# Designing a nanobody against a DUF86 domain-containing protein

Target, a DUF86 domain-containing protein: MSRNVLVYIKDILQNMRDAEQFIQGMTYEQFVADKKTVNAILRSIEVIGEAAKRVPDDVRAQYPQIPWKEMAGMRDKVIHLYFSVDNETVWLVVKERIPSLQPLIEQIVRDLEDQGT

Starting nanobody: DVQLVESGGGVVQPGGSLRLSCVASGYDFNEFTIGWYRQAPGKEREKVAHITSKGDTYYADSAKGRFTISRDESKNTVYLQMNSLRPEDTAAYYCRALNDLKFQSYWGQGTLVTVSS

Predicted structure:
């Protein structure tokens, strides 16, 4: 495997961890009212999407449980929505989706490191 | 296209109960968080409850202890059981489906709930 793939996977993982840290300890009501935190998390989501775009199809096929197409599309959605971003949707990405995907991304990192790539 | 059809609204006396149904079609039910919202005459639409694809629930303060949201994946349906209804619960009730990764949402057309003697 190319070392560039490992870099992209680590970028995904780090930004998942960053988003979780940014929202830590917040209630839903606090989050939707906190534009600064929402914007920081949107940045993390953009990076996750961009890095996911760069993951090759052969790697994606090895991990079919991960919604690669939807993850890669998040960057374009966030940029298109800019002033219209739905804070409830952002909350669900960070509080539901990221925790469910993060262990799978961690497994990819372990698998690629074991291959010496 | 995603379609949402609400039903179960009606006229009920104070203290009564209603069960609202939101039947969804045209999508993978497991991709969405489903929420209930309501709008009373002259007021802004407000969130009542939601249930995530993993089954996690949220209730607004006005609904806690009286309303229960649940999902039946086999029927692509989300229910809102409303108990101990009060005149202030009178509103049009709307179902909303959110796809977090696609930043997309869909609204039903609503069902009327009237609580009066």

The site is largely helical. Hydrophobic target residues such as M74, V78, L92 and V93 lie among the charged E70, K77, D86, E88, E96 and R97. Numbering runs sequentially along each chain, with no antibody scheme, and all mutations are in the binder. The structures and binding effects below, however plausible, are computed rather than measured.

## 1. R96S/N99I

After R96S/N99I, does binding to the target go down?

Prediction: Yes, sharply. Binder R96 in CDR3 forms salt bridges with target D86 and E88, while binder N99 only grazes T89. The variant has no reliable pose. Serine's lack of charge is a plausible cause, though the two mutations are not separated.

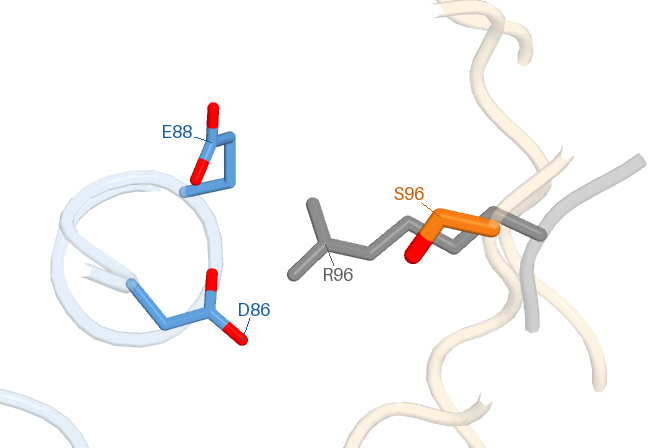
R96S beside target D86 and E88, with the old side chain gray, the new one orange and target residues blue. Here and below, any dashes link polar atoms that lie close in one sampled model; the discussion ignores those that don't recur across predictions.

## 2. D100L/F103L

After D100L/F103L, how well does the nanobody bind?

Prediction: Probably less well than before. In CDR3, D100 pairs with target R97, and F103 rests on target M74, K77, V78, L81, V85 and T89. The leucines remove a charge and a ring, but without a dependable pose neither can be singled out.

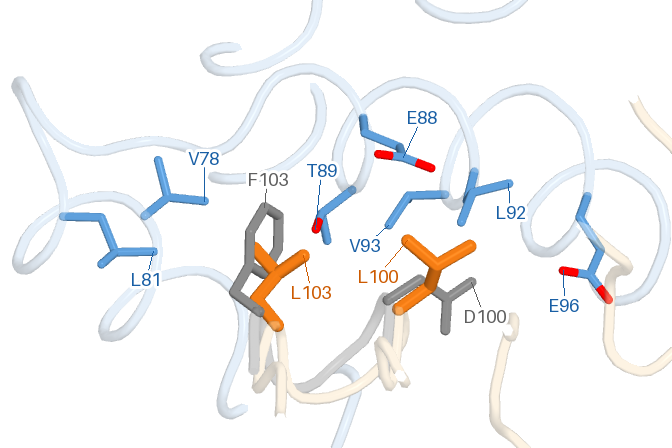
F103L and D100L overlaid on the earlier pose, near target V78, L81, L92 and V93.

## 3. Y58N/R96I/L101G/F103Y

Which direction does binding move with Y58N/R96I/L101G/F103Y?

Prediction: Steeply downward. Y58 in CDR2 touches target Y28 and E29, and binder L101 lies against P67, E70, M74 and R97. Glycine removes that side chain, R96I removes a paired charge, and F103Y adds a hydroxyl in mostly hydrophobic surroundings. Any could contribute, and no clear pose emerges.

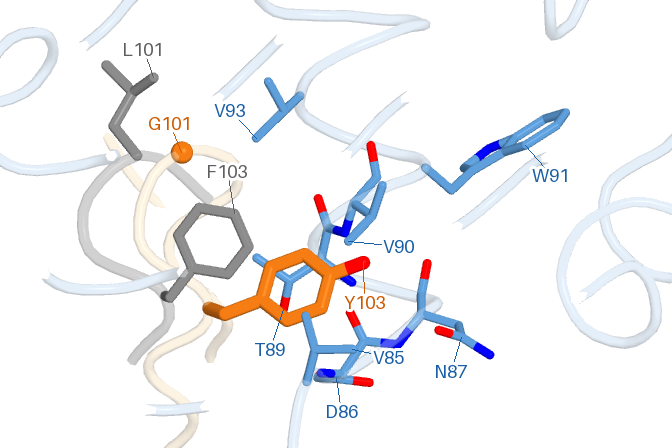
F103Y and L101G overlaid on the earlier pose, near target V85, T89 and V93.

## 4. S53D/R96T/L98I/F103T

Does S53D/R96T/L98I/F103T make this a weaker binder?

Prediction: Yes, far weaker. Binder S53 in CDR2 has no steady contact, while L98 in CDR3 leans on target E88 and L92. The variant cannot be placed reliably. Threonine supplies neither R96's charge nor F103's bulk, which may matter here.

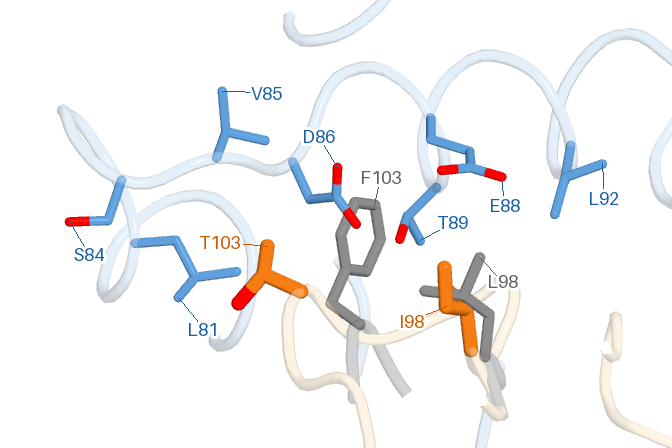
F103T and L98I overlaid on the earlier pose, near target L81, E88 and L92.

## 5. S53I/Y58S/D100L/F103L

How would you describe the impact of S53I/Y58S/D100L/F103L on binding?

Prediction: Strongly negative, most likely. This adds two CDR2 mutations to variant 2 and fares worse, again with an uncertain pose. Serine may be too short to replace binder Y58 against target Y28 and E29, but its effect is entangled with that of S53I.

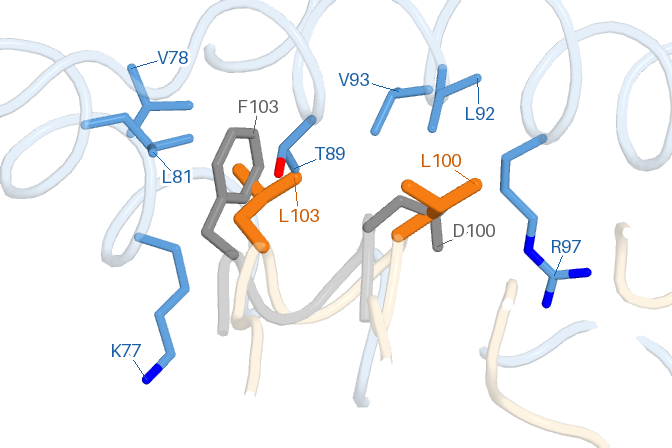
F103L and D100L near target V78, L81, V93 and R97.

## 6. L101F/F103L

Is L101F/F103L a stronger or weaker binder than the best design so far?

Prediction: Stronger, and both mutations carry forward. Binder F101 meets target P67, E70, M74 and R97 as leucine did, perhaps covering them more fully with its ring. L103 keeps only K77 and V85 of its old partners, but adds V90 and a backbone hydrogen bond with D86.

Binder Q104 now reaches target K77, and S105 bonds to D86, while K47, T52 and Y58 lose some packing. Since F103L also appears in weaker variants, its value may depend on its neighbors.

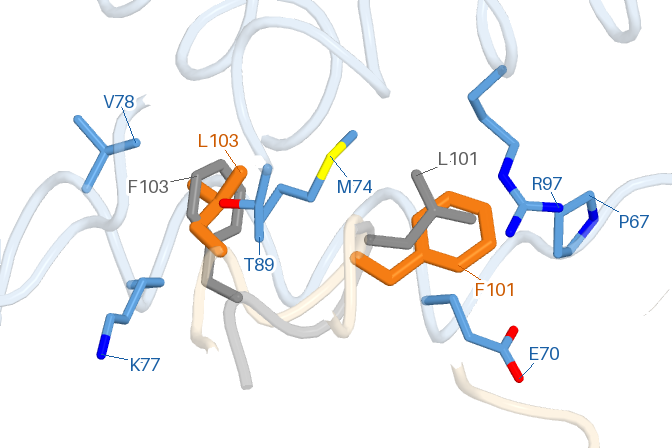
F103L and L101F near target P67, E70, M74, K77 and R97.

## 7. L98F/Q104S

After L98F/Q104S, does binding go down?

Prediction: Yes, it does. Binder F98 touches the same target E88, T89 and L92 as leucine. S104 trades packing on K77 for a backbone hydrogen bond to T89, K102 gains one to K77, and L103 leaves V90. The new bonds apparently fail to offset the lost packing.

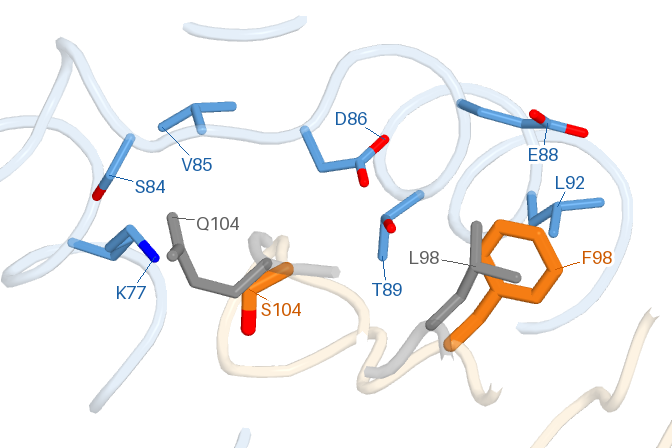
L98F and Q104S near target K77, E88, T89 and L92.

## 8. D100S/F101Y

After D100S/F101Y, how well does the nanobody bind?

Prediction: Probably much less well. Binder S100 replaces the salt bridge to target R97 with a hydrogen bond and picks up L92. Y101 loses M74, and Q104 leaves K77. Tyrosine's hydroxyl may keep the ring from settling against the methionine, although this variant does not isolate it.

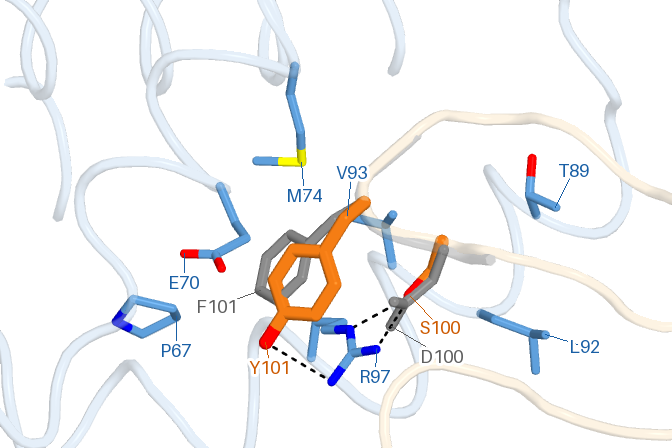
F101Y and D100S near target M74, L92, V93 and R97.

## 9. H50Y/F101D/L103M/S105N

Which direction does binding move with H50Y/F101D/L103M/S105N?

Prediction: Far downward, with no trustworthy pose. Binder H50 in CDR2 only brushes the target, whereas L103 and S105 both bond to target D86. F101D is one suspect, since it swaps a packed ring for a negative charge near target E70.

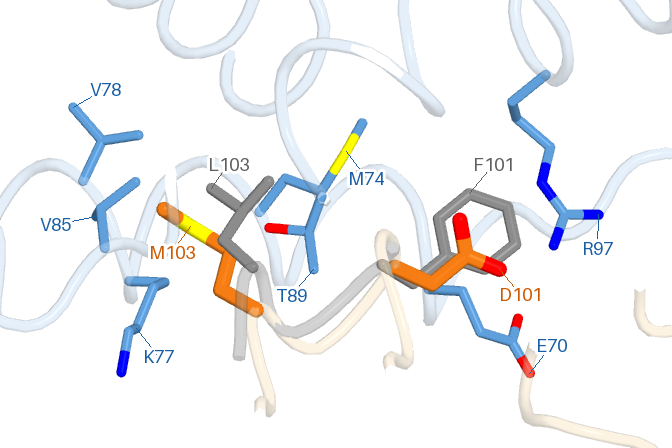
L103M and F101D overlaid on the earlier pose, near target E70, M74, K77 and V85.

## 10. R96S/F101I

Does R96S/F101I weaken binding?

Prediction: Yes, greatly, and the pose is unresolved. Binder position 96 again gives up the charge that pairs with target D86 and E88. Isoleucine keeps position 101 hydrophobic, but its branched shape may fit P67 and M74 less well than a flat ring.

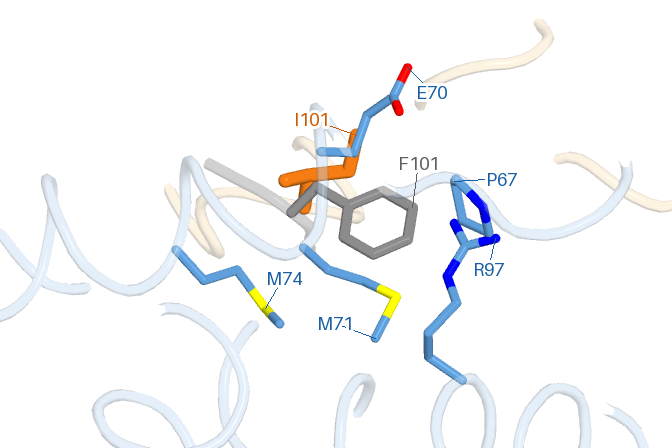
F101I overlaid on the earlier pose, near target P67, E70, M71, M74 and R97.

## 11. F101Y/Q104Y

What is the impact of F101Y/Q104Y on binding?

Prediction: Very negative, most likely. Binder Y101 gains a hydrogen bond to target R97 but loses M74, as in variant 8. Y104 only skims K77, where glutamine packed. The repeated loss of M74 suggests that tyrosine suits this patch poorly.

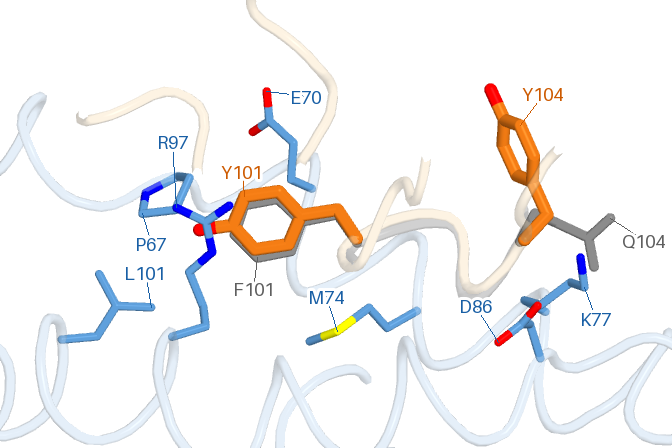
F101Y and Q104Y near target M74, K77, D86 and R97.

## 12. T52S/L98F/F101L/L103A

Is T52S/L98F/F101L/L103A stronger or weaker than the best design so far?

Prediction: Much weaker, with no settled pose. Binder T52 in CDR2 hardly meets target E96, and L98F enlarges a residue beside L92. Shrinking both F101 and L103 plausibly leaves too little hydrophobic bulk against target M74, V85 and V90.

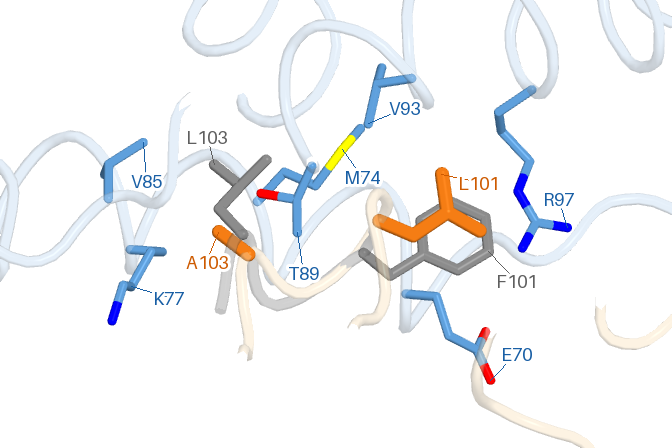
L103A and F101L overlaid on the earlier pose, near target M74, K77 and V85.

## 13. T33S/S53I/L98H/D100L

After T33S/S53I/L98H/D100L, does binding go down?

Prediction: No, it goes up, and all four mutations carry forward. Binder S33 in CDR1 exchanges packing on target L92 for a hydrogen bond to E96, which the backbone of I53 also bonds. H98 keeps E88 and L92 and now hydrogen-bonds to T89. L100 gives up the R97 salt bridge but packs across L92, V93, E96 and R97.

Binder T52 and K102 gain packing on target E96 and K77, while L103 moves from V85, D86 and V90 to V78. Broader packing and the bonds to E96 may outweigh the lost charge pair. No mutation earns the credit alone, and S53I and D100L both appear in weaker variants too.

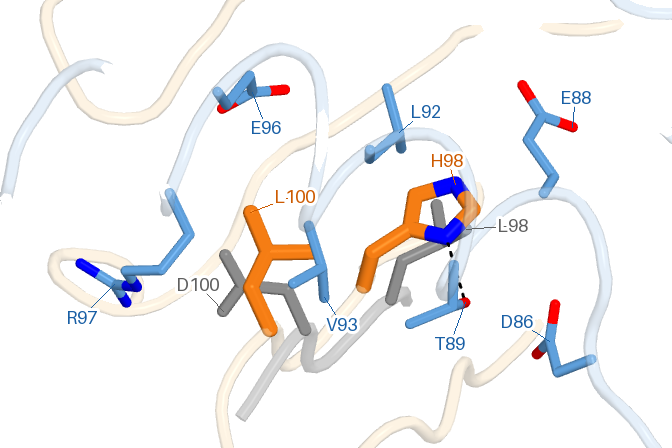
D100L and L98H near target T89, L92, V93, E96 and R97.

## 14. N99L/S105T

After N99L/S105T, how well does the nanobody bind?

Prediction: Probably far less well. Binder S105 bonds to target D86 through both backbone and side chain, but threonine barely reaches it, perhaps hindered by its extra methyl. L99 makes no steady contact where asparagine grazed T89. Binder L100 also loses V93, and K102 loses K77.

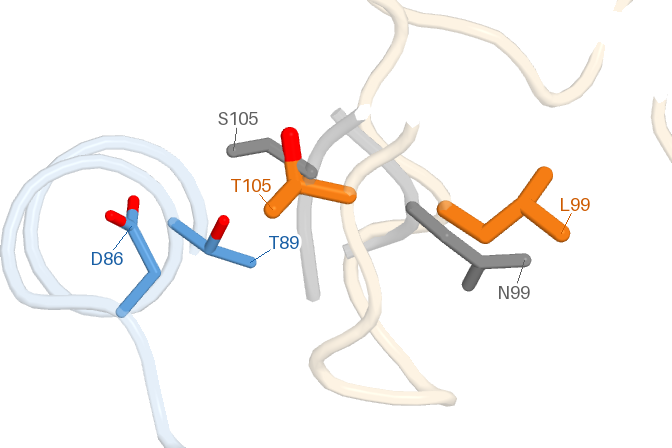
S105T and N99L near target D86 and T89.

## 15. L100I/F101Q

Which direction does binding move with L100I/F101Q?

Prediction: Sharply downward. In the best design so far, binder F101 packs against target P67, E70, M71, M74, R97 and L101. Glutamine offers only a backbone hydrogen bond to R97, and I100 loses V93. The pose shifts, breaking binder R96's salt bridge to D86. Losing the ring probably removes an anchor.

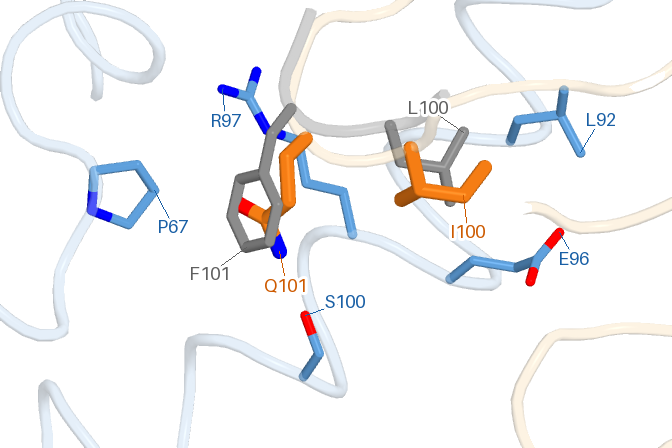
F101Q and L100I near target P67, L92 and R97, with the old binder overlaid on the new pose.

## 16. T52R/I53T

Does T52R/I53T make this a weaker binder?

Prediction: Yes, considerably weaker. Binder R52 packs on target E96 as threonine did, without forming a salt bridge. T53 keeps the backbone hydrogen bond to E96 and adds another. These contacts do not explain the drop.

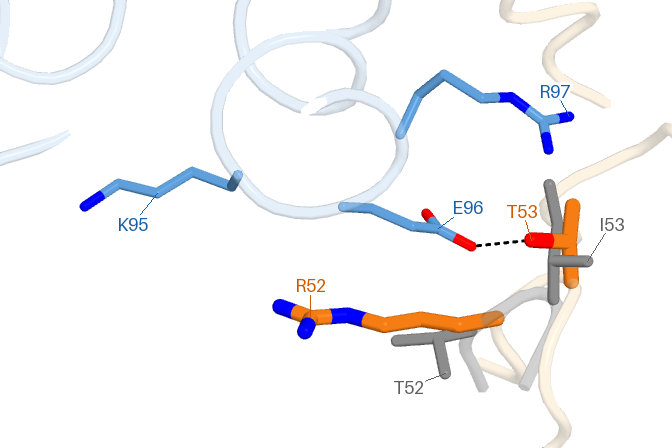
I53T and T52R near target K95, E96 and R97.

## 17. S33R/H50Y/K102R/S105R

How would you describe the impact of S33R/H50Y/K102R/S105R?

Prediction: Heavily negative for binding, most likely, with no credible pose. Binder S33 and H50 hydrogen-bond to target E96, S105 bonds to D86, and K102 rests on K77. All four grow larger, so crowding may outweigh any attraction between arginine and the target's acids.

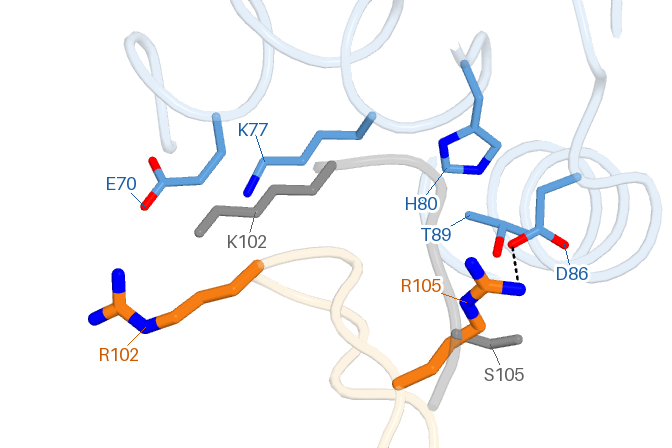
S105R and K102R near target E70, K77 and D86.

## 18. E31D/R96F/F101Y/S105G

Is E31D/R96F/F101Y/S105G stronger or weaker than the best design so far?

Prediction: Far weaker. Binder E31 in CDR1 forms a salt bridge with target R97, which the shorter aspartate may struggle to reach. R96F and S105G remove groups that hold D86, and tyrosine returns at 101. With the pose in doubt, their separate effects are unknown.

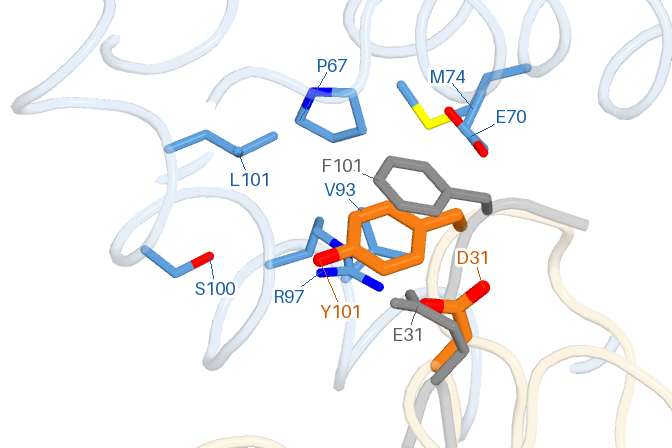
F101Y and E31D overlaid on the earlier pose, near target P67, M74 and R97.

## 19. E31K/K54D/Y58S/K102L

After E31K/K54D/Y58S/K102L, does binding go down?

Prediction: Yes, a long way. Reversing the charge at binder position 31 loses the salt bridge to target R97, a likely contributor. Positions 54 and 58 in CDR2 make little or no contact before or after. L102 still packs on target K77, but L103 no longer does.

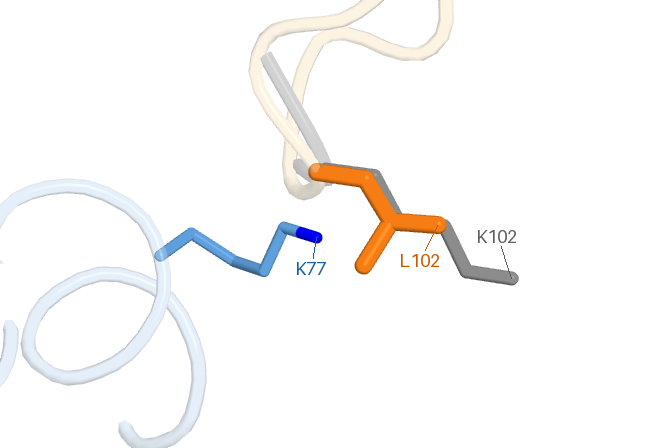
K102L beside target K77.

## What does this target want from a binder?

The best design is variant 13, which carries T33S/S53I/L98H/D100L/L101F/F103L and is predicted to bind far better than the start, with a confidently modelled interface.

Final nanobody: DVQLVESGGGVVQPGGSLRLSCVASGYDFNEFSIGWYRQAPGKEREKVAHITIKGDTYYADSAKGRFTISRDESKNTVYLQMNSLRPEDTAAYYCRAHNLFKLQSYWGQGTLVTVSS

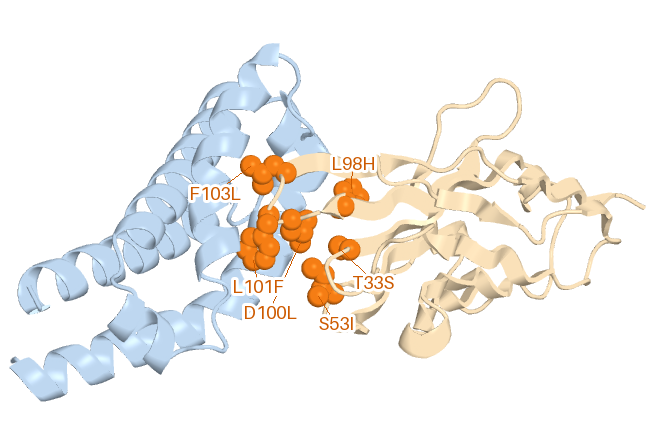
The final complex, with the target pale blue, the binder pale orange and side chains that differ from the start as orange spheres.

The predictions favor a hydrophobic CDR3 center: phenylalanine at 101 against target P67, M71 and M74, leucine at 100 over L92 and V93, and leucine at 103 against K77, V78 and L81.

Around it, they favor polar partners for the target's charges. Binder R96 pairs with D86 and E88, backed by framework Y37 and K47 at E88, and E31 pairs with R97. Small serines at 33 and 105 bond to E96 and D86. H50 and the backbone of I53 also hold E96, while H98 bonds to T89.

The predictions disfavor replacing R96, putting polar or smaller residues at 101, enlarging the two serines and reversing the charge at 31. Every variant combines mutations, so these preferences are inferences, and a residue that accompanies a loss in one setting may belong to a gain in another.